# Mutating an antibody Fv against an Ignicoccus protein

The starting design is an antibody Fv modelled against a Nitrosopumilus output domain-containing protein from Ignicoccus, possibly just one domain of it. Every structure and binding change here is computed, with nothing measured in the lab.

Target: MPKYPDFLRQVFNVVIAEHQNEIGSRLASDLRRMVWTAESKFKFNSFEVEDPREGLKKYFETEFAEVLKLLKPYKNVVEDLIEKVEEYYGKELAEILREKYKKIVSKEN

Starting design: VH: EVQLVQSGAEVKKPGSSVKVSCKASGGSFNNYEYSWVRQAPGQGLEWMGGYDAFAGMANYAQKFQGRVTITADESTSTAYMELSSLRSEDTAVYYCARGEYIEVGKGKLSLGVTAYWGQGTLVTVSS VL: DIQMTQSPSSLSASVGDRVTITCRASQSIHRSLNWYQQKPGKAPKLLIYDASSLQSGVPSRFSGSGSGTDFTLTISSLQPEDFATYYCQQDFNTPYTFGQGTKLEIK

Backbone model:
């Protein structure tokens, strides 16, 4: 059993599924596909690497911004995601997401 | 280069079933979503359901839940729609359509826009 | 389910006219709205996606606008080949419903 939960299957998917009626079927499907395809590129599959946090950090600092841009109108969804990332992966990764989302909302990108 | 070729017209009796095929070419079958849309004579377009080949999952409009089954055979790049317990009001042209995706940057963003349509399959249900 | 209501159901116009067709969603669909053209005996043809993006190969006289619940398809200078039925479709949430259609007749 991996030390950390699988970001896609246990963290991101749970958040998206809980909010699917609000964000819509099309967006939910697209977001899952984006995160799923990033998993091998950034190496954050907990069944394939011992510690996914370095891969998640690189993803959160770069291409995950596209996911956050699509979630811009859905502050409650992003806040739920940040809260779960903090719970499972720690404050450092959650703060990266918080700062990235803050910039997107303020249009400072 | 993208083609969706559907099976031929069918004449069916009430209470029977029909299975329409949609053979896709161009691109990898598993990268796309496929939709089934019907149109009764003189009527508008009606979305019946779809198959997300990437996820391997089907979804259906509630109106058809329990009567429609959407499946795929990846080895032949073919999507199928089966409609059971046919009634005269199921007389329609049945279309398959493929979602198109737009890749964006390294994060890859998808938009499932139905740009490609099959030629349509007329299913006539009469006693 | 999200209901899509088109207006008008039919209209007649002359070549060269500016034509406007509207589509209203029963709830916000943001920009998840597509427009199709269908001629008798043919499959629908995608014109506009994501509310305002013009599909490749579609003449520039076609344009789309709107977001939220109210959307518009405009043909700036009607041509004889534009005789068809037009449909909007939302692809925000399943079932991805269509409007009832607008039949455009050219005088």
């Amino acid at each position: 059993m991996p030390k950390y939960p699988d970001f896609l299957r246990q963290v991101f998917n749970v958040v998206i599924a809980e909010h699917q009626n609000e964000i819509g079927s099309r967006l939910a499907s697209d977001l899952r596909r984006m995160v799923w395809t990033a998993e091998s590129k950034f190496k954050f599959n907990s069944f394939e690497v011992e510690d996914p946090r370095e891969g998640l950090k690189k993803y959160f600092e770069t291409e995950f911004a596209e996911v956050l841009k699509l979630l811009k109108p859905y502050k409650n969804v992003v806040e739920d995601l940040i809260e779960k990332v903090e719970e499972y992966y720690g404050k450092e990764l959650a703060e990266i997401l918080r700062e990235k989302y803050k910039k997107i909302v303020s249009k400072e990108n | 280069e993208v083609q969706l070729v559907q099976s031929g017209a069918e004449v069916k009796k009430p209470g029977s079933s029909v299975k329409v095929s949609c053979k896709a070419s161009g691109g990898s079958f598993n990268n796309y979503e496929y939709s089934w849309v019907r149109q009764a004579p003189g009527q508008g377009l009606e979305w019946m359901g779809g198959y997300d080949a990437f996820a391997g999952m089907a979804n259906y409009a509630q109106k058809f839940q329990g009567r429609v089954t959407i499946t795929a055979d990846e080895s032949t790049s073919t999507a199928y729609m089966e409609l059971s317990s046919l009634r005269s009001e199921d007389t329609a042209v049945y279309y398959c359509a493929r979602g198109e995706y737009i890749e964006v940057g390294k994060g890859k963003l998808s938009l499932g826009v139905t740009a490609y349509w099959g030629q349509g399959t007329l299913v006539t249900v009469s006693s | 389910d999200i209901q899509m209501t088109q207006s008008p159901s039919s209209l007649s116009a002359s070549v060269g006219d500016r034509v406007t067709i509207t589509c209203r969603a029963s709830q916000s669909i943001h920009r998840s709205l597509n427009w199709y053209q269908q001629k008798p005996g043919k499959a629908p043809k995608l014109l506009i996606y994501d509310a305002s993006s013009l599909q490749s190969g579609v003449p520039s006289r076609f344009s789309g606008s709107g977001s939220g619940t109210d959307f518009t398809l405009t043909i700036s200078s009607l041509q004889p080949e534009d005789f068809a039925t037009y449909y909007c479709q939302q692809d925000f949430n399943t079932p991805y419903t269509f409007g009832q259609g607008t039949k455009l007749e050219i005088k």

Numbering runs sequentially along each chain. Binder residues are marked VH or VL; all others are the target's.

In CDR-L3, VL Phe92, Asn93, Thr94 and Tyr96 meet the stretch from Ile23 to Arg26, where loop residue Gly24 leads into a helix. VH Glu33 forms a salt bridge with Arg26, VH Phe54 rests against Arg33 and Trp36, and VH Leu109 against Leu70. VL His30 hydrogen-bonds to Tyr74.

Each round mutates the parent sequence, the best design so far.

## Round 1: VH E33W, VH L109M, VL H30W

Q: Quick check on these mutations: predicted gain, loss, or wash?

A: A large loss. No reliable pose emerges, so explanations are inferences. Tryptophan cannot reproduce VH Glu33's salt bridge to Arg26, though the altered contacts with Leu70 and Tyr74 could also matter.

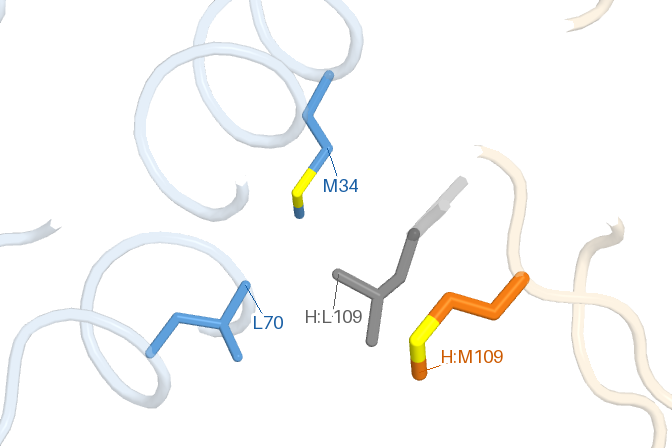
VH L109M overlaid on the parent pose near Met34 and Leu70, with the old side chain gray, the new orange and target residues blue. Throughout, dashed lines are the polar contacts of just the one model drawn; the description keeps to bonds found in a majority of the models.

## Round 2: VL F92Y

Q: Is predicted binding enhanced by VL F92Y?

A: No, diminished. Phenylalanine lies against Ile23 and Gly24 while its backbone bonds to those of Ser25 and Arg26. The variant's placement is uncertain, but an added hydroxyl may suit this close fit poorly.

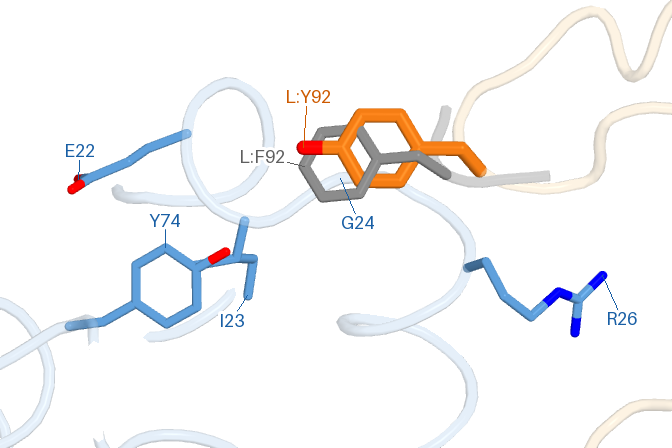
VL F92Y near Ile23, Gly24 and Arg26.

## Round 3: VL Y96D

Q: Does VL Y96D give better predicted affinity than the parent sequence?

A: No, far poorer, with no dependable pose. Tyrosine both hydrogen-bonds to Arg26 and leans on it. Aspartate offers a complementary charge but probably lacks the ring's reach and surface.

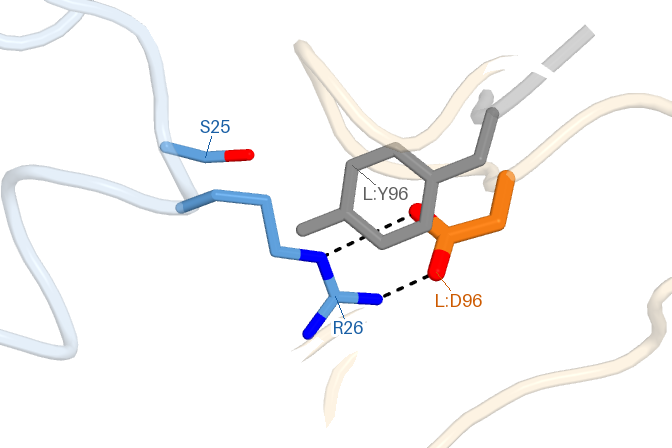
VL Y96D beside Ser25 and Arg26.

## Round 4: VH E33D, VH D52G, VL F92I

Q: If the binder carried these mutations, would modelled binding get stronger?

A: No, it would weaken, and the pose is unresolved. A shorter acid may miss Arg26, and isoleucine lacks the flat ring facing Gly24. VH Asp52 only grazes Ser29 and Arg33 in the parent.

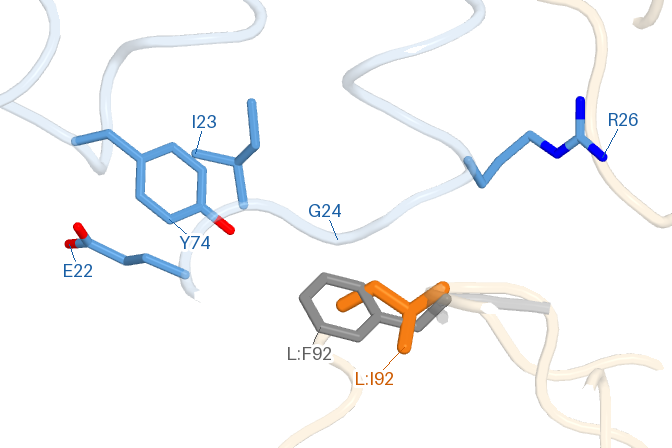
VL F92I overlaid on the parent pose near Ile23 and Gly24.

## Round 5: VH N31D, VH Y101R, VH G112Q

Q: Is this variant predicted to bind worse than the parent sequence?

A: Yes, worse. The original residues only brush Arg33 or, for VH Gly112, Arg26. No trustworthy pose shows the cause, though a new arginine might repel these positive neighbors.

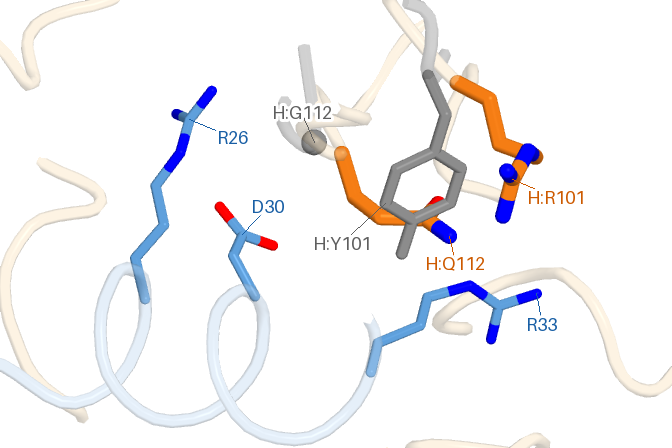
VH Y101R and G112Q near Arg26, Asp30 and Arg33.

## Round 6: VH K106R, VL D91W, VL Y96L

Q: Is the forecast for this trio a gain, loss, or wash?

A: A large loss, without a credible pose. Leucine cannot make VL Tyr96's side-chain hydrogen bond to Arg26, and tryptophan adds bulk nearby. VH Lys106 has no lasting contact to lose.

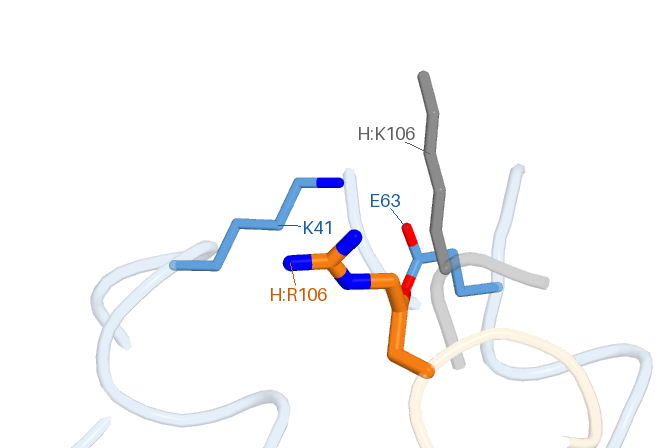
VH K106R near Lys41 and Glu63.

## Round 7: VH L111A, VH G112P, VL F92L

Q: Do these mutations enhance computed binding?

A: No, it is greatly diminished, and the docking is uncertain. The VH residues lightly touch Asp30 and Arg26, respectively. Proline may distort CDR-H3, while leucine removes the aromatic face at Gly24.

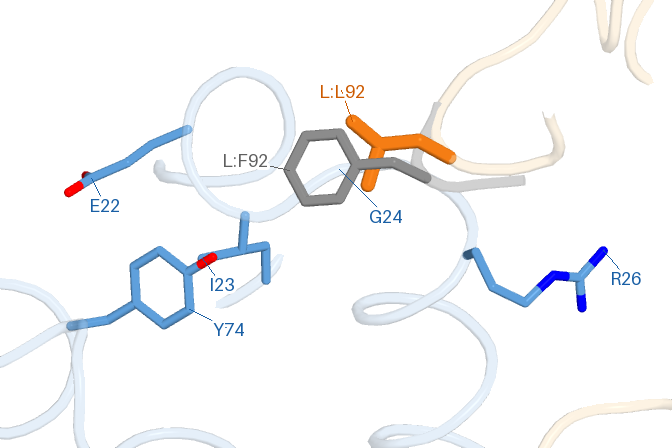
VL F92L near Ile23, Gly24 and Arg26.

## Round 8: VH F54G

Q: Does VH F54G give better expected affinity?

A: No, poorer, with no settled pose. Glycine leaves no side chain against Arg33 and Trp36, a contact this parent seems to need.

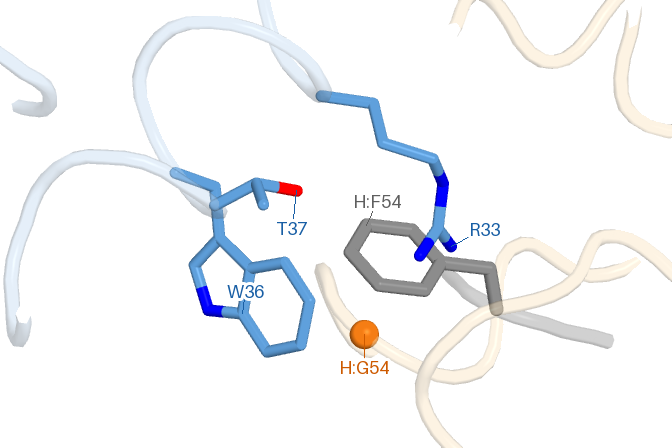
VH F54G near Arg33, Trp36 and Thr37.

## Round 9: VH L109G, VH G112E, VL N93F

Q: Would these mutations strengthen predicted binding?

A: No, it would weaken sharply, leaving the pose in doubt. Phenylalanine cannot copy VL Asn93's side-chain hydrogen bonding to Ser25. The VH mutations also remove the side chain at Leu70 and add bulk near Arg26.

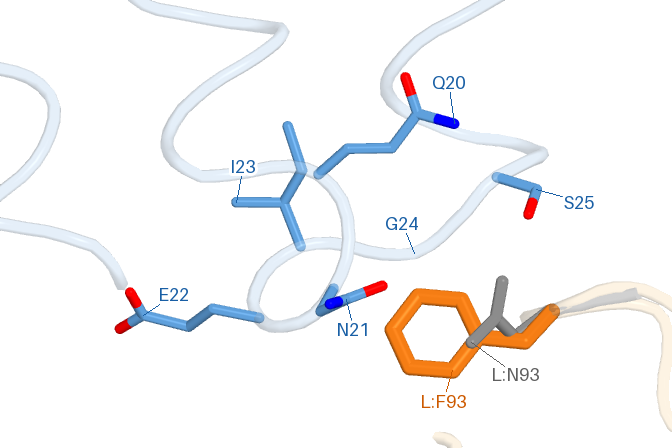
VL N93F overlaid on the parent pose near Gly24 and Ser25.

## Round 10: VH E33D, VH G107R, VL T94W

Q: Is this variant worse at binding in the model?

A: Yes, far worse, with no reliable placement. Tryptophan removes the threonine hydroxyl that bonds to Ser25, and the acid facing Arg26 is shortened again. Either could matter; VH Gly107 has no regular target contact.

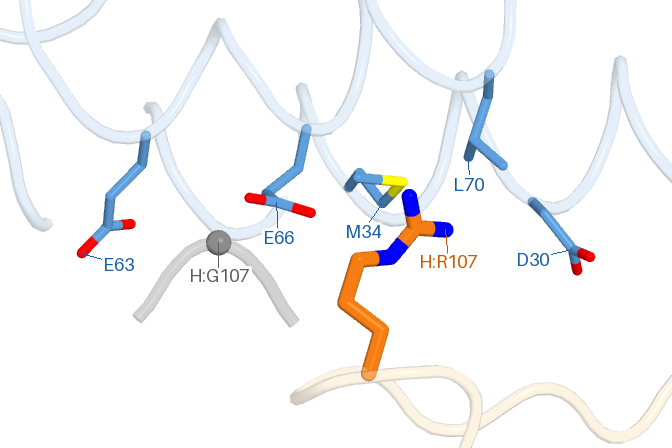
VH G107R overlaid on the parent pose near Asp30, Glu63 and Glu66.

## Round 11: VH K106N, VL F92E, VL Y96E

Q: Quick check on this combination: computed gain, loss, or wash?

A: A large loss, and no convincing pose. VH Lys106 makes no stable contact, but both VL rings do. Acids near Arg26 seem unable to replace their packing.

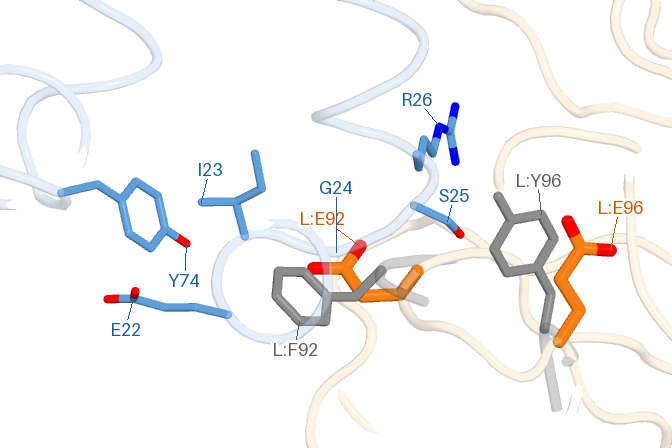
VL F92E and Y96E near Gly24, Ser25 and Arg26.

## Round 12: VL N93D

Q: Is modelled binding enhanced by VL N93D?

A: No, diminished, and the pose is unclear. Asparagine hydrogen-bonds to Ser25's side chain and backbone. Aspartate has a similar shape but is charged and lacks the amide donor, which may disrupt that pairing.

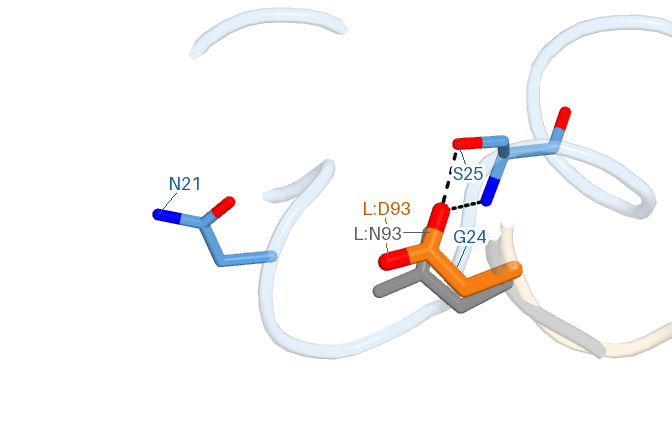
VL N93D near Asn21, Gly24 and Ser25.

## Round 13: VH G99T, VH G105S, VH L111S

Q: Do these mutations give better predicted affinity than the parent sequence?

A: Yes, better, and all three carry forward. VH Ser111 hydrogen-bonds to Asp30, which leucine merely brushed; a hydroxyl plausibly suits that carboxylate better. VH Thr99 grazes Arg26, and VH Ser105 makes no lasting contact.

Elsewhere, VH Tyr101 gains a hydrogen bond to Arg26, and the VH Asn30 backbone gains one to Arg33. VH Phe54 trades Arg33 for Leu8, and VH Leu109 leaves Leu70. No single mutation can take the credit.

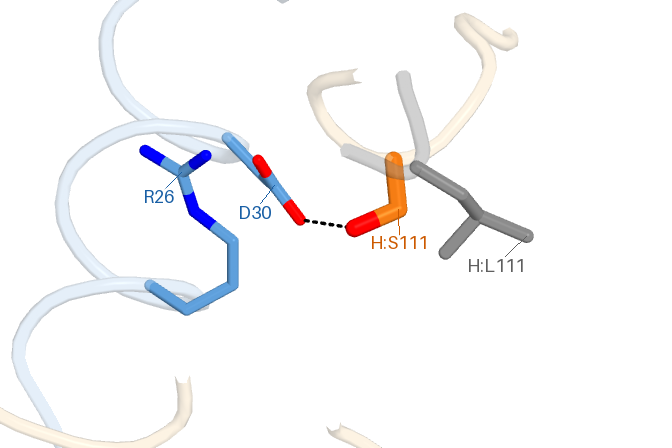
VH L111S near Arg26 and Asp30.

## Round 14: VH F54Y, VH T99D, VH Y101H

Q: If the binder carried these mutations, would computed binding get stronger?

A: No, it would weaken greatly, with no dependable pose. Histidine may be too short to keep VH Tyr101's hydrogen bonds to Arg26 and Asp30. The other mutations add a charge near Arg26 and a hydroxyl near Leu8 and Trp36.

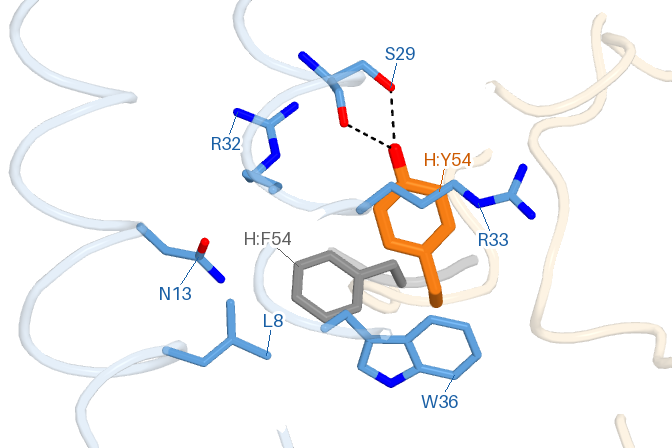
VH F54Y near Leu8, Arg32 and Trp36.

## Round 15: VH F54M

Q: Is the VH F54M variant predicted to bind worse than its parent?

A: No, it's better, and it becomes the parent sequence. Phenylalanine contacts Leu8, Asn13, Arg32 and Trp36, whereas methionine settles against Arg32, Arg33 and Trp36. Its flexible, nonpolar chain may fit the arginine stems and indole ring more comfortably.

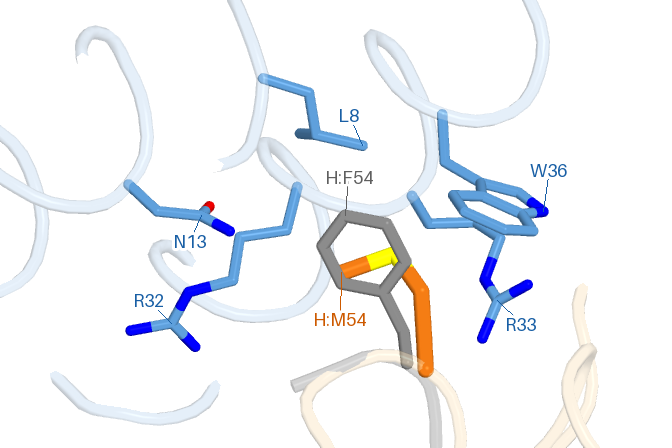
VH F54M near Arg32, Arg33 and Trp36.

## Round 16: VH M54G, VH L109I, VL D91F

Q: Is the prediction for these mutations a gain, loss, or wash?

A: A wash, so the parent stays. VH Gly54 only skims Asn13 and Arg32, and VH Ile109 loses leucine's contact with Arg33. VH Tyr101 and Gly112 lose hydrogen bonds to Asp30, and the former also to Arg26.

Meanwhile, VL Phe91 lies against Arg26, VH Tyr101 against Ser29, and VH Ile102 meets Asp30 with packing and a backbone hydrogen bond. These gains may offset the losses, which could explain why glycine is tolerated here but not in round 8.

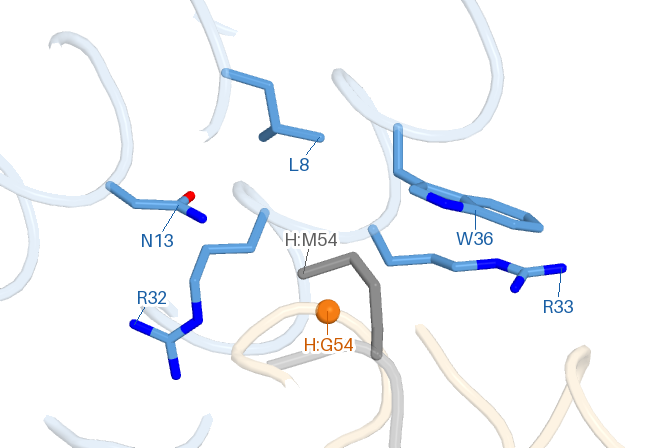
VH M54G near Asn13, Arg32 and Trp36.

## Round 17: VH L109S, VH A115V, VL D91N

Q: Is predicted binding enhanced by this variant?

A: Yes, enhanced, and all three are kept. VH Ser109 grazes Leu70 where leucine rested on Arg33. VL Asn91 touches Arg26 as lightly as aspartate did, and VH Val115 has no stable target contact. VH Glu33 loses a hydrogen bond to Ser29, and VH Tyr101 lets go of Asp30. These contacts do not explain the gain.

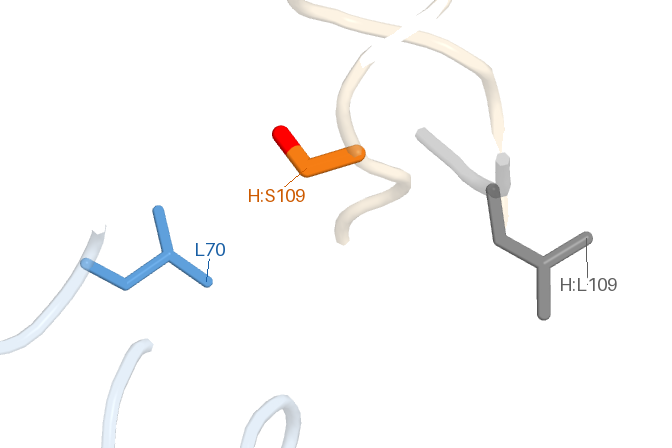
VH L109S near Leu70, with the parent overlaid on the new pose.

## The resulting design

The round 17 variant is the best overall, with a confidently modelled interface and far better predicted binding than the start. It carries VH F54M, G99T, G105S, L109S, L111S and A115V, plus VL D91N.

Final design: VH: EVQLVQSGAEVKKPGSSVKVSCKASGGSFNNYEYSWVRQAPGQGLEWMGGYDAMAGMANYAQKFQGRVTITADESTSTAYMELSSLRSEDTAVYYCARTEYIEVSKGKSSSGVTVYWGQGTLVTVSS VL: DIQMTQSPSSLSASVGDRVTITCRASQSIHRSLNWYQQKPGKAPKLLIYDASSLQSGVPSRFSGSGSGTDFTLTISSLQPEDFATYYCQQNFNTPYTFGQGTKLEIK

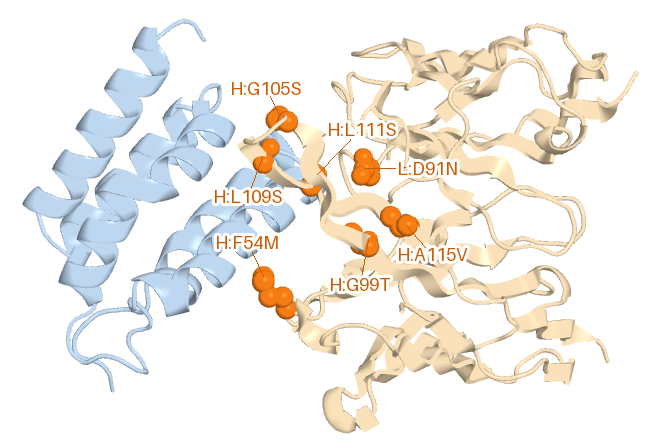
The whole final complex, with the target pale blue, the binder pale orange and mutated side chains as orange spheres.

## What this target wants from a binder

Along Gly24 to Arg26, the predictions favor keeping CDR-L3's contacts: phenylalanine at VL 92, an amide at VL 93 and a small hydroxyl at VL 94 for Ser25, and tyrosine at VL 96. They also favor VH Glu33's long acid opposite Arg26, although it and VL Thr94 are only mutated in combinations.

Farther along the helix, they favor flexible, nonpolar VH Met54 against Arg32, Arg33 and Trp36, the only gain traced to a single mutation. VH Tyr101 packs against Arg33, which also bonds to the VH Asn31 backbone. Asp30 takes hydrogen bonds from the small, polar VH Ser111 and the VH Gly112 backbone. Packing against Leu70 appears dispensable.

The predictions argue against tyrosine at VL 92, aspartate at VL 93 or 96, and glycine at VH 54 without compensating changes. Above all, they suggest keeping the reach, packing and hydrogen bonds around Arg26, which a complementary charge alone does not seem to replace.